The target is an MGMT family protein from the DPANN group: MAFNEKIWELCKKIPRGRVMTYKLLAEAAGTKAYRAVGNAMNKNPNGLLVCGYGKDMVPCHRVVDSSGHLRGFAHGLNAKARLLRMEGIGIKEDRVVNFKMVTYRFTRKLRKK

The starting antibody Fv, with VH and VL each numbered sequentially, is: VH: QVQLQESGPGLVKPSETLSLTCTVSGFSITDYDLHWVRQAPGKGLEWLGVIGYDHRTYYNTPFTSRLTISVDTSKNQFSLKLSSVTAADTAVYYCARALGLIIDHWGQGTLVTVSS VL: EIVLTQSPDFQSVTPKEKVTITCRASQSDDGIVHWYQQKPDQSPKLLIKHTSELNSGIPSRFSGSGSGTDFTLTINSLEAEDAATYYCQQLEDMILTFGQGTKLEIK

Predicted starting complex, target first:
């Protein structure tokens, strides 16, 4: 319902081994408010380091900028890089290696019927 | 306990299509990228291709015209079809699971011989 | 288009020796490599990920290092069970590439 909760629920759908961009996440939420999406990521109460893997975890560490750079993370960029590498994503100089291959996009909702 | 198991004919005639199925347990194929890798007798590992959980496929360059990788999510299976085979396609074929860009689990492998 | 060249292709080794295997990428100085071990008549298994991180359950006598185009796998104090073929692996432009392999045999 609230904007931040909407963003967090969409973020939960990003699978391990993939990343999404702030822009793609905003587009999935039907908004161009990219800064507001970034602020929602900063306010995430249920990050991986806080609650571990599980249904309540919001994987904000999987959200990067449109060029594949790690932009920010509540626990620092070294921790963000470590979490992504644990999930099989290469990181070099704060940039996702093979960014195009690991970028996740939401599929069309053809199953809505 | 993650397991992958290849199945299919062990003998295929030249010019026909090699068809293999990988059945997995301990995980859902919708959560991982799924690879095929082969190894000719006495030779090294040769990557064939991958299908992502978004169903996009990427094939190694020599195989782009002959290789199809597909999934059947209802059966938790994925498959390989390699058309127009020759003796050079004789190999052990492995299916494999990847987390991100890392293959973390391999099947047992199945030998496919291409012979008249 | 990337080629991974391992050295040596083959090495006959004695237990307790230190063994070093190299992997050189033909281009790109920003690569990360992964290492796999394949014992005779077995499937490959993941040994080292992200150049230097041991996979779970892998003995500490194994280590990896490197950057740019040059990477190494080291076995400190080889054991007989380490007789296997070792492969480095990299991914570039959506193509996954293996090195040609380095076979270690016990003398």
């Amino acid at each position: 319902m609230a904007f931040n909760e909407k963003i967090w629920e969409l973020c939960k759908k990003i699978p391990r081994g993939r990343v999404m961009t702030y822009k793609l996440l905003a587009e999935a939420a039907g908004t161009k408010a990219y800064r507001a999406v970034g602020n929602a990521m900063n306010k995430n109460p249920n990050g991986l380091l806080v609650c571990g893997y599980g249904k309540d975890m919001v994987p904000c560490h999987r959200v990067v900028d449109s060029s594949g750079h790690l932009r920010g993370f509540a626990h620092g960029l070294n921790a963000k890089a470590r979490l992504l590498r644990m999930e099989g994503i290469g990181i070099k100089e704060d940039r996702v290696v093979n960014f195009k291959m690991v970028t996740y996009r939401f599929t069309r909702k053809l199953r809505k019927k | 306990q993650v397991q992958l198991q290849e199945s299919g004919p062990g003998l295929v005639k030249p010019s026909e299509t090699l068809s293999l199925t990988c059945t997995v347990s301990g995980f859902s194929i919708t959560d991982y990228d799924l690879h095929w890798v082969r190894q000719a007798p006495g030779k090294g590992l040769e990557w064939l291709g991958v299908i992502g959980y978004d169903h996009r496929t990427y094939y190694n360059t020599p195989f782009t015209s002959r290789l199809t990788i597909s999934v059947d999510t209802s059966k938790n299976q994925f498959s390989l079809k390699l058309s127009s085979v020759t003796a050079a396609d004789t190999a052990v074929y492995y299916c494999a699971r990847a987390l991100g860009l890392i293959i973390d689990h391999w099947g047992q492998g199945t030998l496919v011989t291409v012979s008249s | 288009e990337i080629v991974l060249t391992q050295s040596p292709d083959f090495q006959s080794v004695t237990p307790k020796e230190k063994v070093t295997i190299t992997c050189r990428a033909s281009q790109s100085d920003d690569g990360i490599v992964h290492w796999y071990q394949q014992k005779p008549d077995q499937s490959p298994k993941l040994l080292i990920k992200h150049t230097s991180e041991l996979n779970s359950g892998i003995p500490s006598r194994f280590s990896g290092s490197g950057s740019g185009t040059d990477f190494t796998l080291t076995i400190n104090s080889l054991e007989a069970e380490d007789a296997a073929t070792y492969y480095c692996q990299q991914l570039e432009d959506m193509i996954l590439t293996f090195g040609q392999g380095t076979k270690l045999e016990i003398k």

All structures and changes in binding here come from computation, not from measurement.

What does VH p.Leu99Phe do in CDR-H3?

Prediction: It comes out behind the starting design. VH Leu99 rests against target Arg16 and Glu87, and with phenylalanine there the antibody cannot be placed reliably. The aromatic ring may be too bulky for this spot.

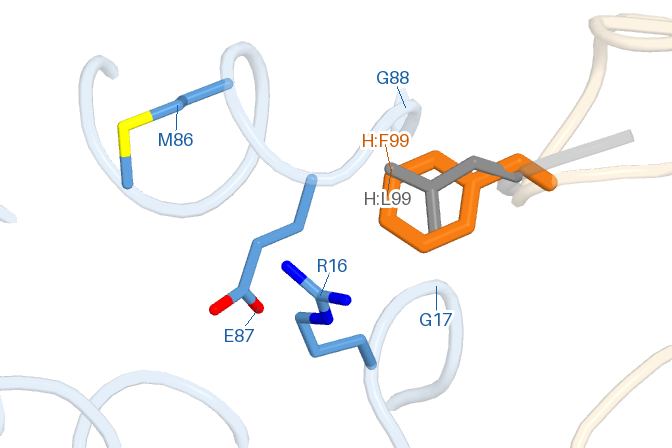
VH p.Leu99Phe near target Arg16 and Glu87, with the old side chain gray, the new one orange and target residues blue. These views use one predicted model apiece and draw its polar contacts as dashes; a bond that most other predictions lack is treated as absent in the text.

How does the neighboring substitution, VH p.Gly100Ser, fare?

Prediction: It is expected to destabilize the complex. VH Gly100 only grazes target Gly17, Glu87 and Gly88, and the serine variant has no dependable binding geometry. Glycine may allow a close approach or a backbone turn that serine makes difficult.

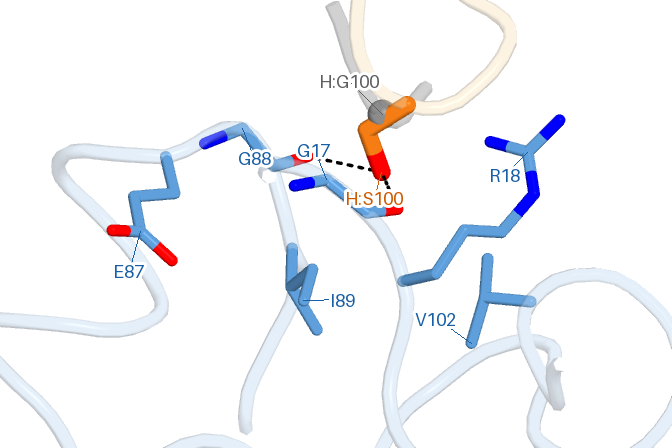
VH p.Gly100Ser beside target Gly17, Glu87 and Gly88.

What happens with VH p.Asp33Gln/p.Arg56Thr, in CDR-H1 and CDR-H2?

Prediction: The pair falls behind the starting design. VH Asp33 forms a salt bridge with target Arg18, while VH Arg56 just brushes target Lys100. The new contacts are uncertain. Neutral glutamine cannot keep the charge pairing, a plausible cost, though either substitution could be responsible.

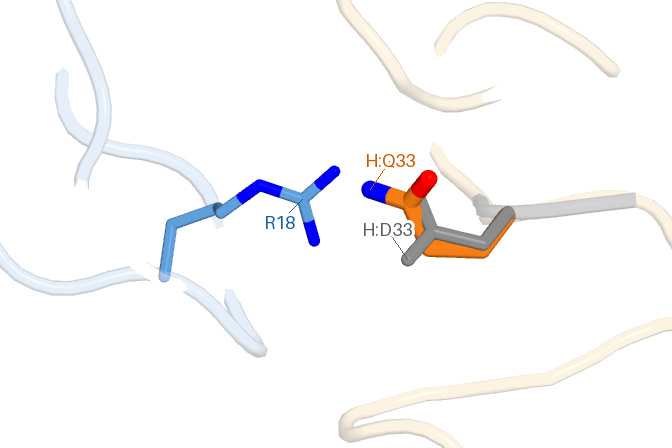
VH p.Asp33Gln overlaid on the earlier pose, with target Arg18.

What about VH p.Asp33Asn together with VL p.Glu92Gly/p.Met94Asn in CDR-L3?

Prediction: This combination also comes out behind. Asparagine keeps the size of VH Asp33 but lacks the charge that complements target Arg18. Before the change, VL Met94 lies against target Lys100 and Met101, and VL Glu92 skims target Asn98. The variant's placement is unresolved, and the three effects cannot be separated.

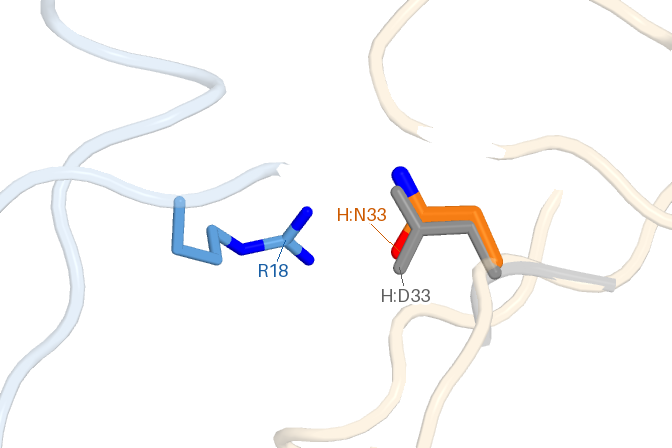
VH p.Asp33Asn superimposed on the earlier pose beside target Arg18.

What comes of pairing VH p.Leu101Asn with VL p.Met94Asn?

Prediction: The pair comes out far ahead and becomes the best design so far. VH Asn101 keeps the backbone hydrogen bond to target Gly88 but gives up leucine's packing against target Asn98, Met101 and Val102. VL Asn94 only brushes target Lys100 and Met101, where methionine packs closely.

Elsewhere, VH Tyr32 gains a hydrogen bond to target Arg16 and VH Tyr58 settles against target Met101, while VL Asp29 loses its backbone hydrogen bond to target Lys92. Smaller, polar side chains may let the antibody sit more favorably on these loops, but neither substitution can take the credit alone.

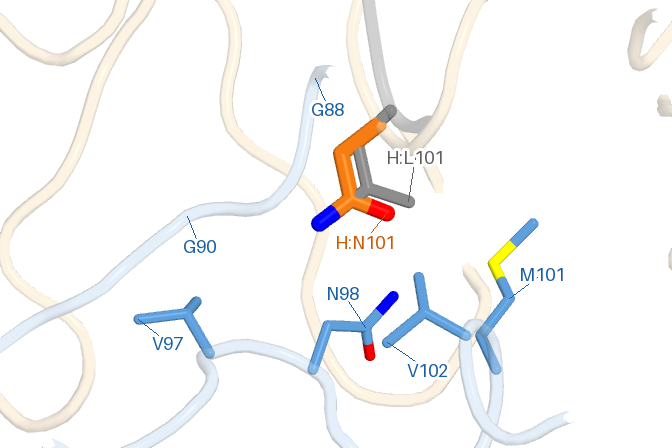
VH p.Leu101Asn among target Gly88, Asn98, Met101 and Val102.

With both asparagines carried forward, what does VL p.Asp30Glu/p.Glu92Val do?

Prediction: It is computed to destabilize the complex sharply. VL Asp30 in CDR-L1 has only glancing contact with target Lys92 and Val97, as VL Glu92 does with target Asn98. Lengthening one acid and removing the other leaves no trustworthy pose, and such light contacts do not explain so large a loss.

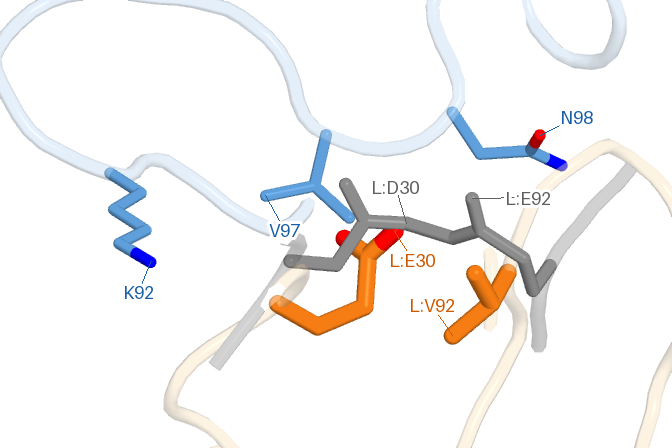
VL p.Asp30Glu/p.Glu92Val with target Lys92, Val97 and Asn98.

How does VH p.Asp33Lys/p.Val50Ile perform alongside VL p.Glu92Leu?

Prediction: It lands far behind the best design so far. Lysine puts a positive charge where VH Asp33 pairs with target Arg18, so repulsion is a reasonable suspect. VH Val50 and VL Glu92 hardly reach target Met101 and Asn98, respectively, but their replacements may also matter, and the new contacts cannot be assigned.

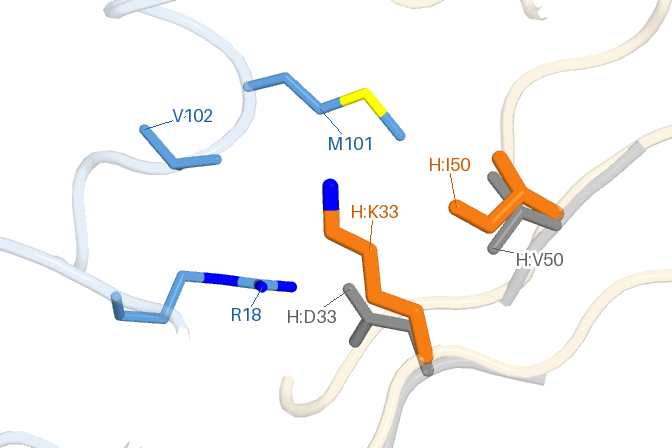
VH p.Asp33Lys/p.Val50Ile laid over the earlier pose, with target Arg18, Met101 and Val102.

What does VL p.Glu92Gly do by itself?

Prediction: The modelled complex is strongly destabilized. Glutamate and glycine both just graze target Asn98, so the local contacts offer little explanation. Across the interface, VH Arg56 now comes close to target Arg105, another positive charge. A more flexible CDR-L3 might shift how the whole antibody sits.

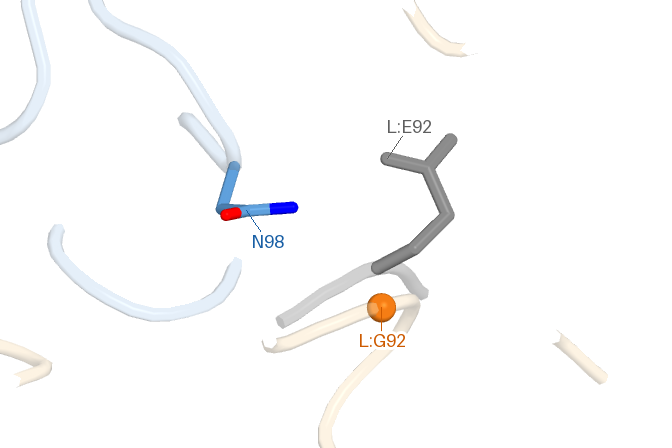
VL p.Glu92Gly next to target Asn98.

Back in CDR-H3, what is the effect of VH p.Leu99Lys?

Prediction: This variant comes out far behind. VH Leu99 lies against both target Arg16 and Glu87, so a lysine would face a like charge as well as an opposite one. No clear pose emerges. Together with the phenylalanine trial, this suggests a preference for a moderately sized, nonpolar side chain.

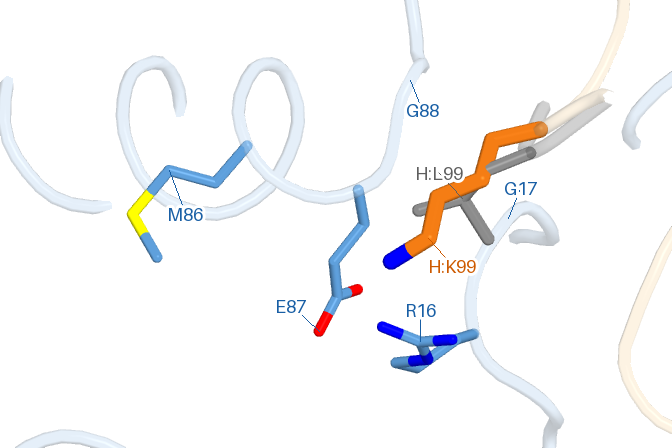
VH p.Leu99Lys overlaid on the earlier pose near target Arg16 and Glu87.

What happens when VH p.Tyr53Phe removes a hydroxyl from CDR-H2?

Prediction: It is expected to stabilize the complex and is carried forward. VH Tyr53 packs against target Pro15 and Arg18 and hydrogen bonds to the backbone of target Arg16. Phenylalanine loses that bond, keeps the packing and also meets target Tyr104. The fit of the ring seems to matter more than the hydroxyl.

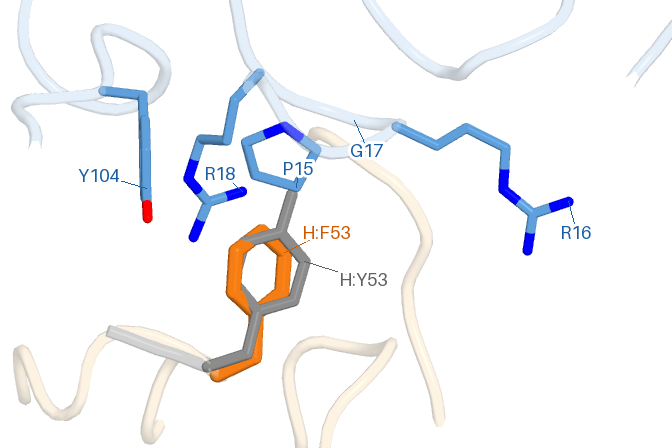
VH p.Tyr53Phe with target Pro15, Arg16, Arg18 and Tyr104.

How does the design respond to VL p.Ile95Gln?

Prediction: It drops far behind the best design so far. VL Ile95 makes no consistent contact with the target, and the glutamine variant cannot be positioned with confidence, so contacts do not explain the result. Isoleucine may help support this version of CDR-L3.

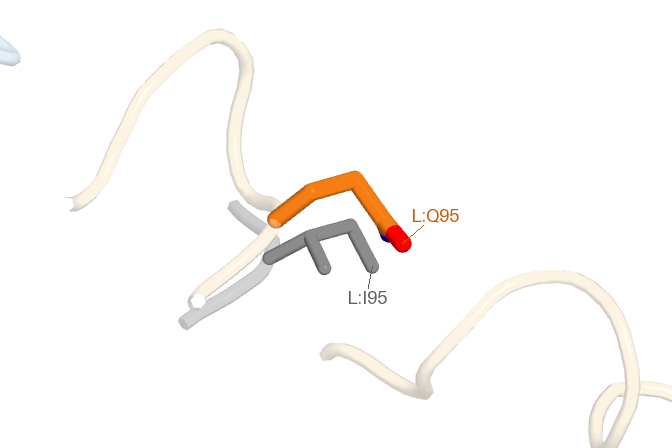
VL p.Ile95Gln, with no target residue close enough to draw.

What follows from combining VH p.Asp54Asn with VL p.Gly31Ile?

Prediction: The computed complex is much less stable. VH Asp54 lightly touches target Arg18, and VL Gly31 skims target Lys92. The variant's contacts are uncertain. Removing a negative charge near arginine could hurt, as could adding a branched side chain to CDR-L1.

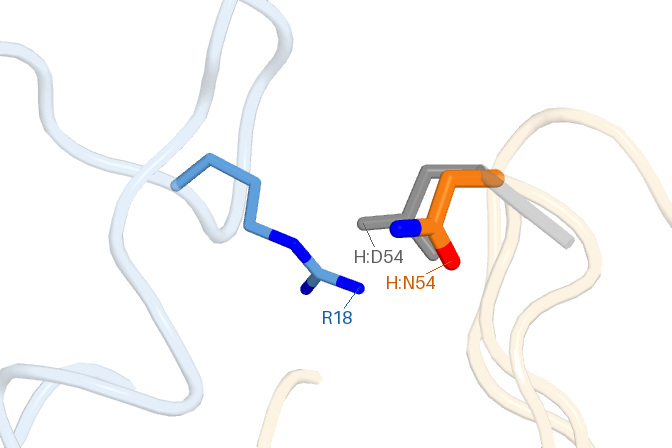
VH p.Asp54Asn superimposed on the earlier pose, with target Arg18.

What does VL p.Leu91Pro/p.Glu92Gly/p.Ile95Gln do to the complex?

Prediction: The trio comes out ahead and becomes the best design so far. VL Leu91 packs against target Asn98 and Met101, whereas proline meets target Val97 and Asn98. VL Gly92 brushes target Asn98 and VL Gln95 makes a backbone hydrogen bond to it, where neither predecessor holds a steady contact in the preceding design. VH Asn101 adds packing and a hydrogen bond to the same residue, and framework VH Trp47 reaches target Met101.

Two of these substitutions fall far behind when tried alone. Proline restricts the backbone and may give the loop a shape that accommodates them, although it is never tested separately.

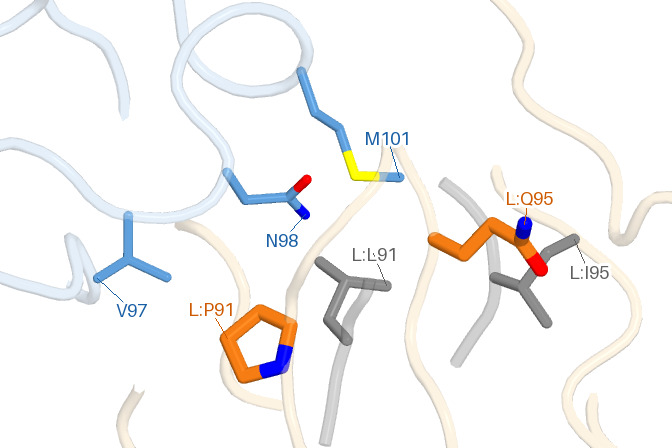
VL p.Leu91Pro/p.Ile95Gln beside target Val97, Asn98 and Met101.

With that loop in place, how does VH p.Gly52Asn in CDR-H2 fare?

Prediction: It is expected to destabilize the complex greatly. VH Gly52 scarcely reaches target Arg18, while asparagine packs against it and hydrogen bonds to both it and the backbone of target Met101. VL Gly92 also gains a backbone hydrogen bond to target Asn98.

However, target Arg18 loses a salt bridge with VH Asp54 and ends up near the positive VH Arg56. Packing also disappears between VH Trp47 and target Met101, and between VL Ile32 and target Val97. The new bonds apparently do not repay what they displace.

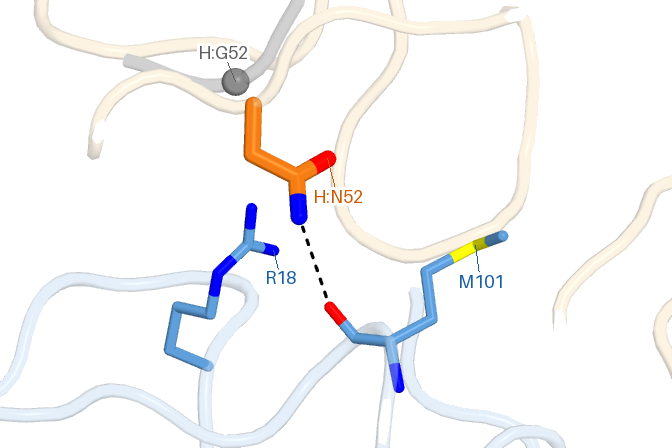
VH p.Gly52Asn with target Arg18 and Met101.

What results from VH p.Tyr58Lys/p.Ile102Leu plus VL p.Gly92Ala?

Prediction: The combination comes out far behind. Beforehand, VH Tyr58 rests on target Met101, VH Ile102 sits against target Gly88, and VL Gly92 grazes target Asn98. Afterward, no reliable arrangement is found. Lysine is probably a poorer partner for methionine than an aromatic ring is, but the other substitutions may contribute.

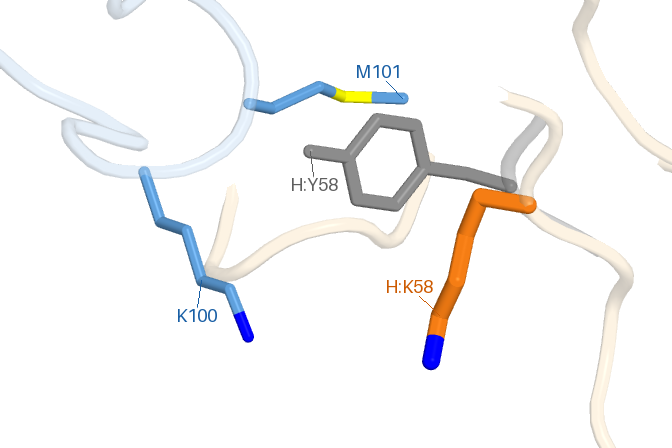
VH p.Tyr58Lys laid over the earlier pose near target Lys100 and Met101.

The best design overall carries VH p.Tyr53Phe/p.Leu101Asn and VL p.Leu91Pro/p.Glu92Gly/p.Met94Asn/p.Ile95Gln. It has a confidently modelled interface and comes out far ahead of the start in the prediction: VH: QVQLQESGPGLVKPSETLSLTCTVSGFSITDYDLHWVRQAPGKGLEWLGVIGFDHRTYYNTPFTSRLTISVDTSKNQFSLKLSSVTAADTAVYYCARALGNIIDHWGQGTLVTVSS VL: EIVLTQSPDFQSVTPKEKVTITCRASQSDDGIVHWYQQKPDQSPKLLIKHTSELNSGIPSRFSGSGSGTDFTLTINSLEAEDAATYYCQQPGDNQLTFGQGTKLEIK

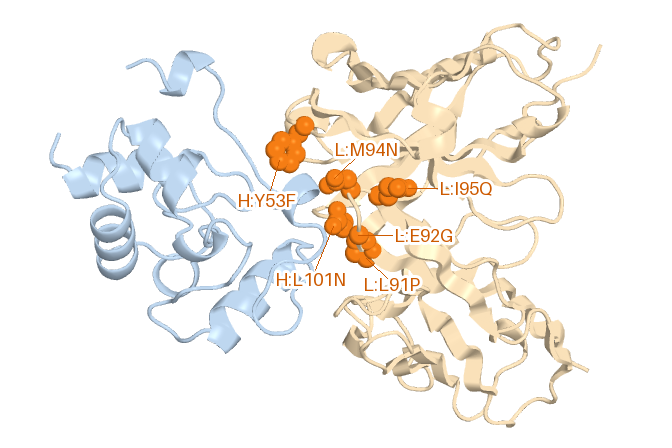
The whole final complex, with the target pale blue, the antibody pale orange and side chains that differ from the start as orange spheres.

So what does this target want from a binder? Around target Arg18, the predictions favor acids at VH 33 and 54 for salt bridges, glycine at VH 52, and phenylalanine at VH 53, which also reaches target Pro15 and Tyr104. Along target Glu87 and Gly88, they favor leucine at VH 99 and glycine at VH 100, with VH Ile102 adding packing and VH Asn101 a backbone hydrogen bond.

Target Asn98 is best served in the models by polar partners: VH Asn101 and the backbone of VL 93 to 95, in a loop that carries VL Pro91, Gly92 and Gln95 as a set. Beside it, target Met101 packs against the aromatic VH Trp47 and Tyr58, while its backbone hydrogen bonds to VL Asn94.

The predictions argue against removing negative charge near target Arg18, enlarging VH Gly52 or Gly100, and putting a ring or a positive charge at VH 99. They also favor judging CDR-L3 as a whole, since a substitution that falls behind alone can belong to a combination that comes out ahead.